The binder in this post covers a patch on a RidA family protein from Kordiimonas: one face of a helix, with neighbouring strands and loops. The binder is a 112-residue nanobody, numbered sequentially along its chain rather than by an antibody scheme.

Target sequence: MYKTLILALSLGVATTAYAGDKVVHHSSANPNAPYTPVVQHGNTLYLSGQLGYDENRKLPEGITAQTHNIMKRIKMLVDTHGSSMKHVVKCTAFLKDVAEWGDFNKVYTQYFEPGFRPARSAVGIGGVPAGARVEVECIAAFKE

Starting nanobody: EVQLVESGGGLVQAGGSLRLSCVASGITFSSFIVAWYRQPPGNERDWVATIRGDRIREADSVKGRFTVSRDNAKNTLYLQMNSLEPEDTATYYCWDLAFWIWGQGTLVTVSS

The predicted pose of the binder on its target:
Amino acid sequence: MYKTLILALSLGVATTAYAGDKVVHHSSANPNAPYTPVVQHGNTLYLSGQLGYDENRKLPEGITAQTHNIMKRIKMLVDTHGSSMKHVVKCTAFLKDVAEWGDFNKVYTQYFEPGFRPARSAVGIGGVPAGARVEVECIAAFKE
Amino acid sequence: EVQLVESGGGLVQAGGSLRLSCVASGITFSSFIVAWYRQPPGNERDWVATIRGDRIREADSVKGRFTVSRDNAKNTLYLQMNSLEPEDTATYYCWDLAFWIWGQGTLVTVSS
Repeated sequence: MYKTLILALSLGVATTAYAGDKVVHHSSANPNAPYTPVVQHGNTLYLSGQLGYDENRKLPEGITAQTHNIMKRIKMLVDTHGSSMKHVVKCTAFLKDVAEWGDFNKVYTQYFEPGFRPARSAVGIGGVPAGARVEVECIAAFKE
Repeated sequence: EVQLVESGGGLVQAGGSLRLSCVASGITFSSFIVAWYRQPPGNERDWVATIRGDRIREADSVKGRFTVSRDNAKNTLYLQMNSLEPEDTATYYCWDLAFWIWGQGTLVTVSS
């Protein structure tokens, strides 16, 4: 135990520069955007909250379609940033109407394998931007 | 006005190769995250490959066969597809994270 640390002590101050001290903002093409879609700090990815826009940037009616689009967008963010849905560790769901929690769950749970669902809060709030029914933000572990 | 335009799709025999291009206008690709996706007939869009700075990552189903590159001077993203299989048949899209924008897609059909 301690004897294996003796070789490490010969360098004393040598730290492997931990990538985790670096903050990386993954997007700057729009300098007027009020947020960054993905910020990496070390082995943690912080994803901006997602609204349920489709591929044409239109917001469909209802929480079911919006939740499908949200979860697809979260998957796109983790897949393109060296992570995966299995490495999502925390999500927060902001519901315009908490009575829609059941319908939200029916969709949300489809996007995670059993045993790999992240920690979660889900709460009702006074409003969601663009008249949306739900917004979801997630935090993921960087796997690569 | 920001646009992404894919080209280079077509019909190819299994085992063949194609090179897709995605040209951006109204923005400059730089070290931003850009990716290729594909949508097989009747299916959802699936991630194919990403270039992030100088880091390239491919989906397992295409690893070793597909290569992503970027030419910032030409504002163009490339997907070199080799050893094509019928399962690679799809509409291929490029996607830019910064503006969350898709191209119109280019169809690739791989016949056996």

The target's helix presents Lys72, Arg73, Met76, Leu77, Asp79, Thr80 and His81, with His26, Ala29 and Pro37 alongside. Each design mutates the parent, meaning the best design so far. All structures and binding outcomes here are computer predictions, not measurements.

## Positions 95 and 98

In the binder's CDR3, Trp95 rests on the target's Met76 and Thr80, while Ala98 grazes Ala29. How does a design with Trp95 to Thr and Ala98 to Trp fare against the parent?

Result: It is predicted to fare far worse.

No reliable pose emerges. Removing a large ring from the helix and crowding a loop could each be responsible.

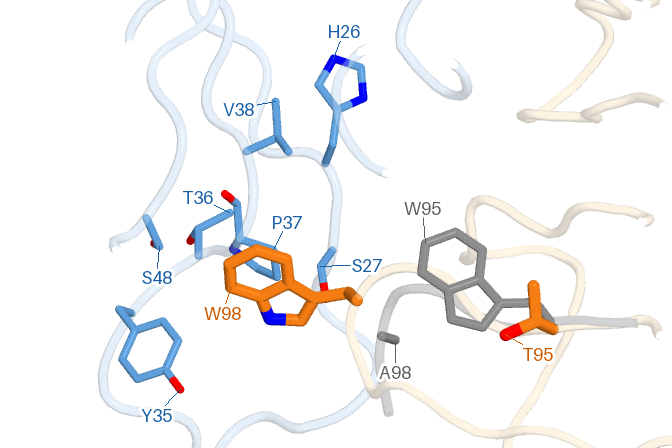
Trp95 to Thr and Ala98 to Trp on the parent's pose, near target His26, Ser27 and Pro37, with old side chains gray, new ones orange and target residues blue. Dashes in these pictures mark polar contacts in a single prediction; some don't hold up in repeat predictions, and the text doesn't count them.

## Position 52

The binder's Arg52, in CDR2, lies against the target's His26. Does Arg52 to Ser leave less affinity than the parent has?

Result: No, it is predicted to hold more, and this design becomes the parent.

Serine only brushes His26. Nearby, the binder's Arg57 leaves the like-charged target Lys143 and pairs with Glu144. That friendlier arrangement of charges may explain the gain.

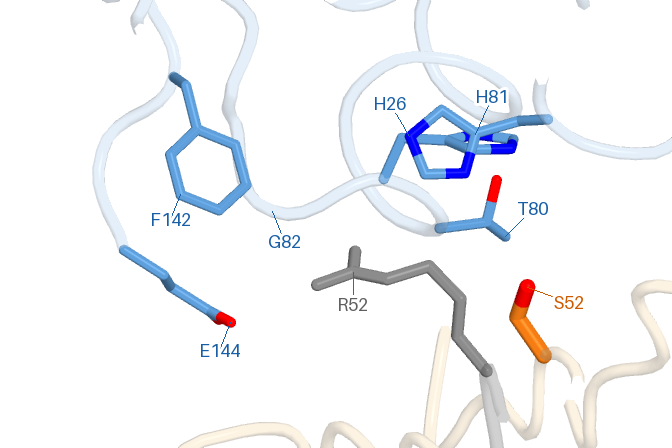
Arg52 to Ser, near target His26, His81 and Glu144.

## Positions 32 and 100

The binder's Phe32, in CDR1, touches the target's Ala29. Trp100, in CDR3, lies against Arg73, Met76 and Leu77. What should we expect from Phe32 to Trp with Trp100 to Leu?

Result: Expect much weaker binding.

The model finds no dependable pose. Leucine probably cannot cover the helix as tryptophan does, though either mutation could contribute.

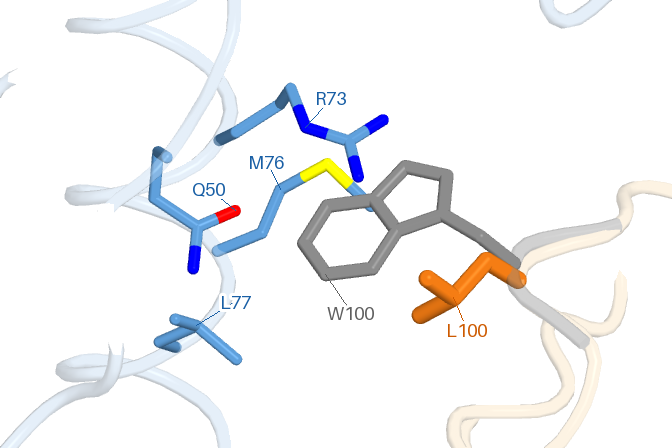
Trp100 to Leu on the parent's pose, near target Arg73, Met76 and Leu77.

## Positions 32 and 99

The binder's Phe32 sits on the target's Ala29, and Phe99, in CDR3, skims the target's Arg57. Does changing both Phe32 and Phe99 to Tyr help, hurt or make no difference?

Result: The prediction is about neutral, so the parent stays.

Tyr32 keeps the Ala29 contact, and Tyr99 lightly touches target Asn30 and Arg57. The added hydroxyls seem to find little to do.

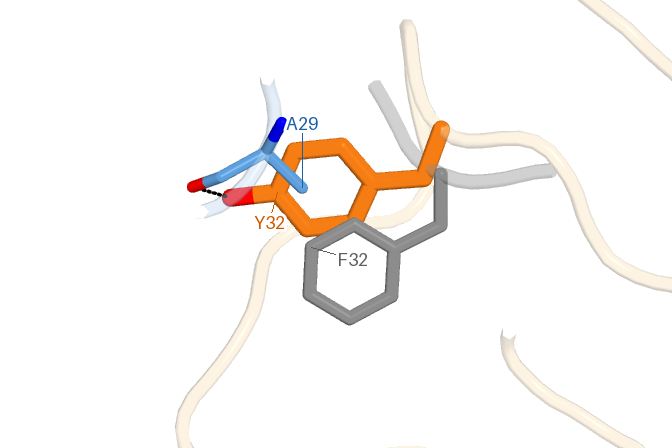
Phe32 to Tyr, beside target Ala29.

## Positions 32 and 57

The binder's own Arg57, in CDR2, touches the target's His81 and forms a salt bridge with Glu144, while Phe32 contacts Ala29. Consider Phe32 to Trp with Arg57 to Phe. Is binding raised, lowered or preserved?

Result: It is roughly preserved in the model, and neither mutation is kept.

Trp32 has no lasting target contact. Phe57 settles against His26, His81, Gly82 and Phe142, perhaps making up for the lost salt bridge. Since Trp32 is tolerated here, Leu100 looks the likelier cause of the earlier loss.

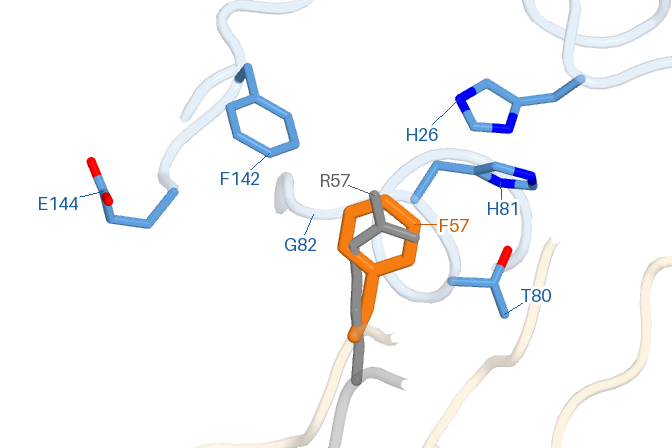
Arg57 to Phe, near target His26, His81, Gly82 and Phe142.

## Positions 57 and 100

The binder's Arg57 reaches target His81 and Glu144, and Trp100 covers Arg73, Met76 and Leu77. What do Arg57 to Asn and Trp100 to Tyr do to affinity?

Result: They sharply reduce predicted affinity.

No convincing pose forms. Both designs that replace Trp100 lose the pose, suggesting that even another aromatic is a poor substitute, although each carries a second mutation.

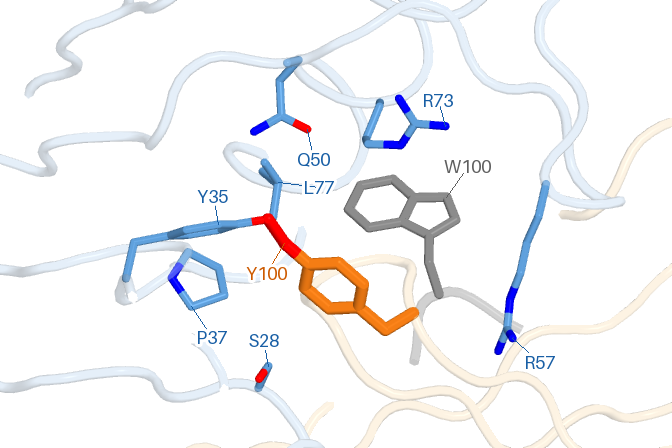
Trp100 to Tyr, near target Pro37, Arg73 and Leu77.

## Positions 33 and 52

The binder's Ile33, in CDR1, contacts the target's His26 and His81, while Ser52 hardly reaches His26. How does Ile33 to Thr with Ser52 to Phe compare with the parent?

Result: It fares worse in the prediction.

Thr33 keeps only His81, and Phe52 leans on Val24 and His26. The cost may come from less hydrophobic surface at 33, renewed bulk at 52, or both.

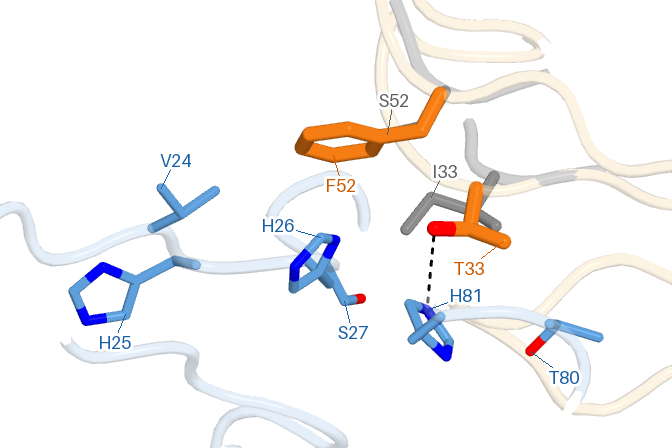
Ile33 to Thr and Ser52 to Phe, near target Val24, His26 and His81.

## Position 97

The binder's Leu97, in CDR3, nestles against the target's Ser27 and Pro37. Does Leu97 to Ile retain less affinity than the parent?

Result: Yes, it is predicted to retain less.

Isoleucine keeps Pro37 but trades Ser27 for Leu77. The two side chains are the same size, so shape probably matters: isoleucine branches closer to the backbone and may fit this hollow less well.

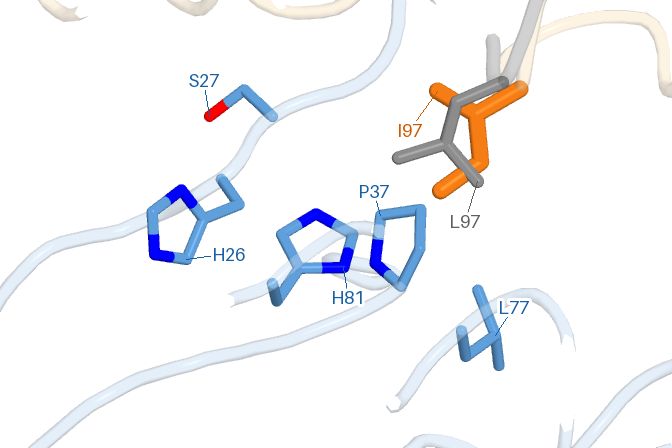
Leu97 to Ile, near target Ser27, Pro37 and Leu77.

## Position 101

The binder's Ile101, in CDR3, makes only glancing contact with the target's Arg57. What would you expect from Ile101 to Tyr?

Result: Expect far weaker binding.

The model cannot place the binder with confidence. So light a contact does not explain this, but isoleucine may help shape the loop that carries Trp100.

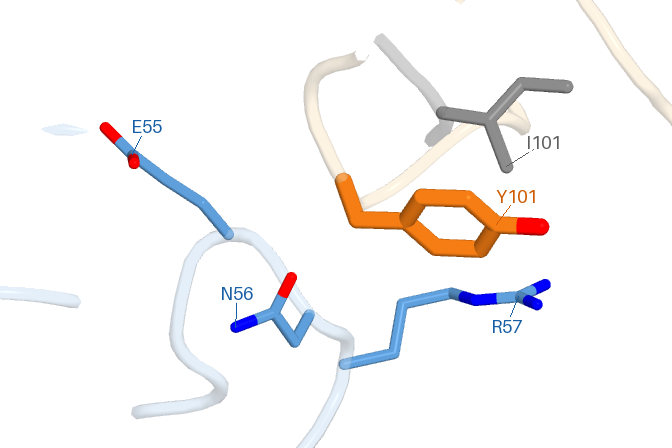
Ile101 to Tyr on the parent's pose, near target Glu55, Asn56 and Arg57.

## Positions 57 and 97

The binder's Arg57 meets target His81 and Glu144, and Leu97 meets Ser27 and Pro37. Is Arg57 to Lys with Leu97 to Ile helpful, harmful or neutral?

Result: It is predicted to hurt.

Lys57 gives up the salt bridge, hydrogen bonds to the His81 backbone and touches Phe142. Ile97 again contacts Pro37 and Leu77. Because Ile97 is unfavorable alone, the loss need not come from lysine.

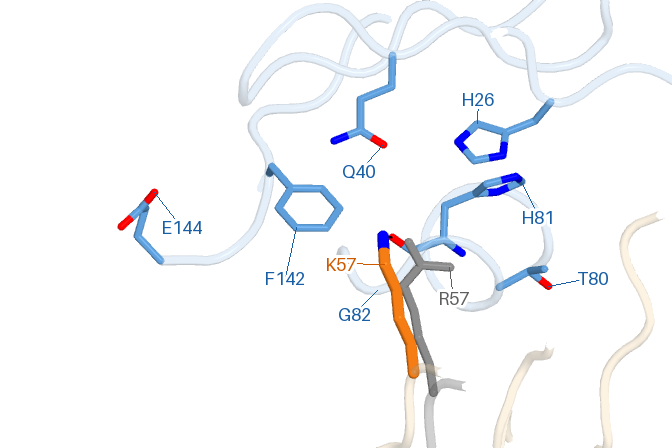
Arg57 to Lys, near target His81, Phe142 and Glu144.

## Positions 33 and 57

The binder's Ile33 touches target His26 and His81, and Arg57 touches His81 and Glu144. Take Ile33 to Leu with Arg57 to Tyr. Does binding rise, fall or hold?

Result: Predicted binding rises, and both mutations pass into the new parent.

Leu33 stays on His81, while Tyr57 spreads over His81, Gly82 and Phe142. In CDR3, the backbones of Ala98 and Phe99 gain hydrogen bonds to target Ala29 and Arg57, respectively. The whole binder may be seated better, but neither mutation can be credited alone.

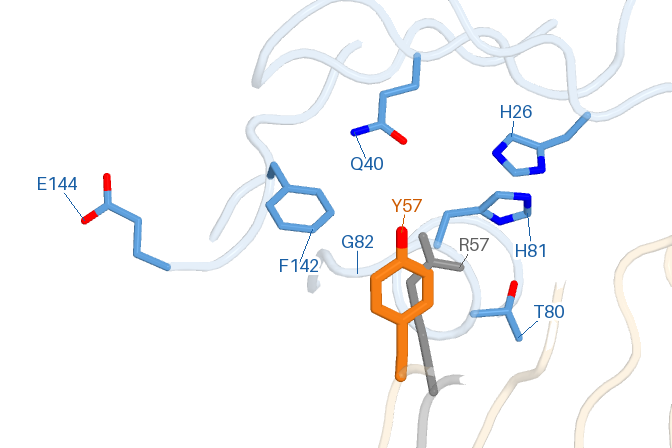
Arg57 to Tyr, near target His81, Gly82 and Phe142.

## Positions 97 and 99

The binder's Leu97 now only grazes target His26, Pro37, Leu77 and His81. Phe99 rests on Ala29, its backbone bonded to the target's Arg57. What do Leu97 to Phe and Phe99 to Tyr do to affinity?

Result: They greatly raise predicted affinity, making this the parent.

Phe97 presses against all four residues that leucine grazed, plus Val38. Tyr99 keeps the old contacts, and the binder's Ala98 picks up Ser28. A ring filling the hollow at 97 is the likeliest explanation, though it is not tested separately.

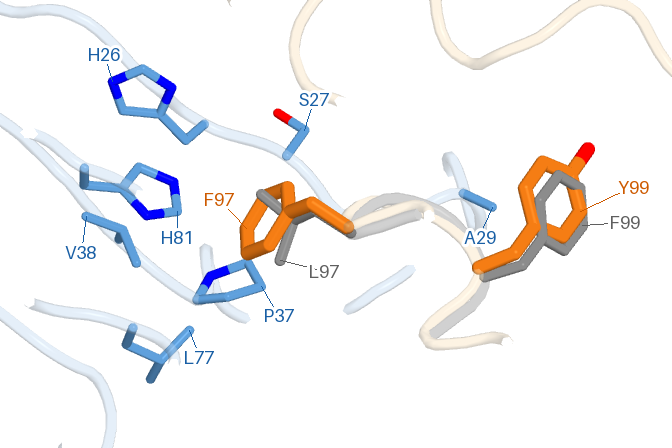
Leu97 to Phe and Phe99 to Tyr, with the old binder laid onto the new pose, near target His26, Ala29, Pro37, Leu77 and His81.

## Positions 57 and 95

The binder's Tyr57 covers target His81, Gly82 and Phe142, and Trp95 covers Met76 and Thr80. How does Tyr57 to Arg with Trp95 to Leu fare?

Result: It is predicted to fare much worse.

Arg57 regains the Glu144 salt bridge, but Leu95 scarcely reaches Met76. The pose shifts, and the binder's Tyr37, Trp47 and Thr50 lose contacts at Asp79 and Thr80. Earlier parents sit well with Arg57, so suspicion falls on losing Trp95.

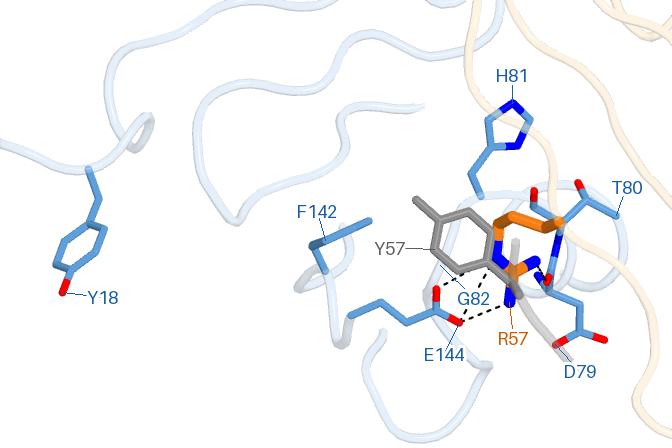
Tyr57 to Arg, near target Thr80, Gly82 and Glu144.

## Position 57

The binder's Tyr57 lies across target His81, Gly82 and Phe142. Does Tyr57 to Gly leave less affinity than the parent has?

Result: No, predicted affinity is about the same, and the parent stays.

Glycine just brushes Glu144, and the binder's Thr50 loses its hydrogen bond to the Thr80 backbone. The ring's contacts evidently add little in this parent, a reminder that touching the target need not mean contributing much.

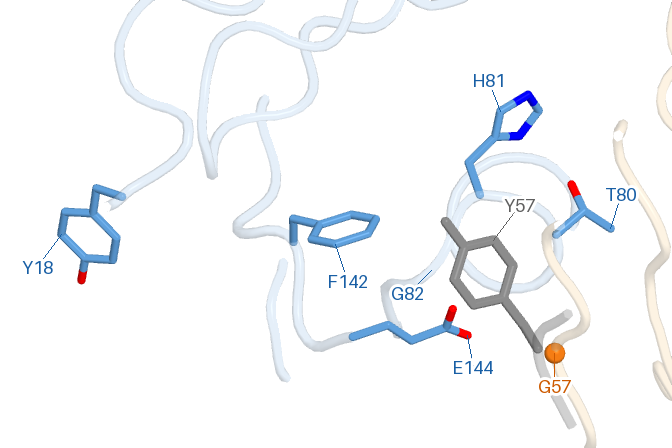
Tyr57 to Gly, near target His81, Gly82 and Phe142.

## Positions 33 and 95

The binder's Leu33 contacts target Thr80 and His81, next to Trp95 on Met76 and Thr80. What should we expect from Leu33 to Lys with Trp95 to Phe?

Result: Expect considerably weaker binding.

Lys33 hydrogen bonds to His26 and keeps His81, while Phe95 holds only Met76. Both leave Thr80, as do the binder's Trp47 and the hydrogen bond from Thr50. Uncovering Thr80 is a plausible cause, and partly burying a charge may add to it.

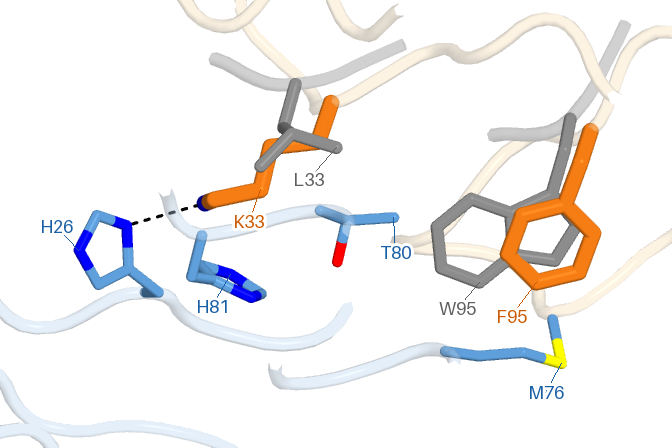
Leu33 to Lys and Trp95 to Phe, near target His26, Met76, Thr80 and His81.

## Position 99

The binder's Tyr99 sits on target Ala29, with a backbone hydrogen bond to the target's Arg57. Does Tyr99 to Pro help, hurt or change nothing?

Result: It hurts badly in the prediction.

Proline makes only faint contact with both residues. The bond to Arg57 disappears, along with the one between binder Ala98 and target Ala29. Proline removes the aromatic ring and constrains the backbone, probably pulling the loop out of position.

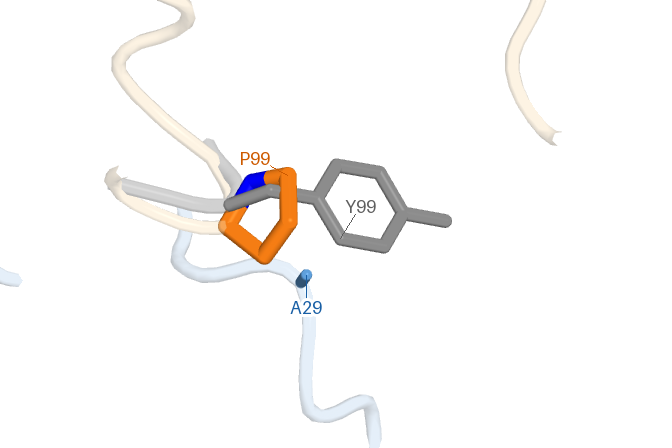
Tyr99 to Pro, beside target Ala29.

## What this target wants

The best design carries Ile33 to Leu, Arg52 to Ser, Arg57 to Tyr, Leu97 to Phe and Phe99 to Tyr. Its modelled interface is confident, and it is predicted to bind far better than the starting nanobody.

Final sequence: EVQLVESGGGLVQAGGSLRLSCVASGITFSSFLVAWYRQPPGNERDWVATISGDRIYEADSVKGRFTVSRDNAKNTLYLQMNSLEPEDTATYYCWDFAYWIWGQGTLVTVSS

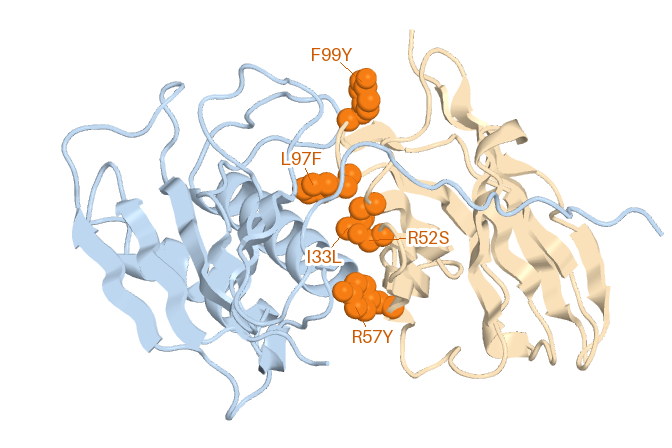
The final complex, with the target pale blue, the binder pale orange and side chains that differ from the start as orange spheres.

The predictions favor large aromatics in CDR3: Trp95 over target Met76 and Thr80, Trp100 over Arg73, Met76 and Leu77, and Phe97 in the hollow between His26, Pro37, Val38, Leu77 and His81. Every design replacing either tryptophan does much worse, though always with a second mutation.

Around that core, they favor a hydrophobic residue at binder position 33, a small one at 52, and Phe or Tyr at 99, with the backbone at 98 and 99 able to hydrogen bond to the target. Positions 32 and 57 look forgiving. The binder's Tyr37, Trp47 and Thr50 also line the helix, and Glu44 pairs with target Lys72, but their importance is untested.

The predictions argue against Ile at 97, Pro at 99, Tyr at 101, and changes that uncover the target's Met76 and Thr80.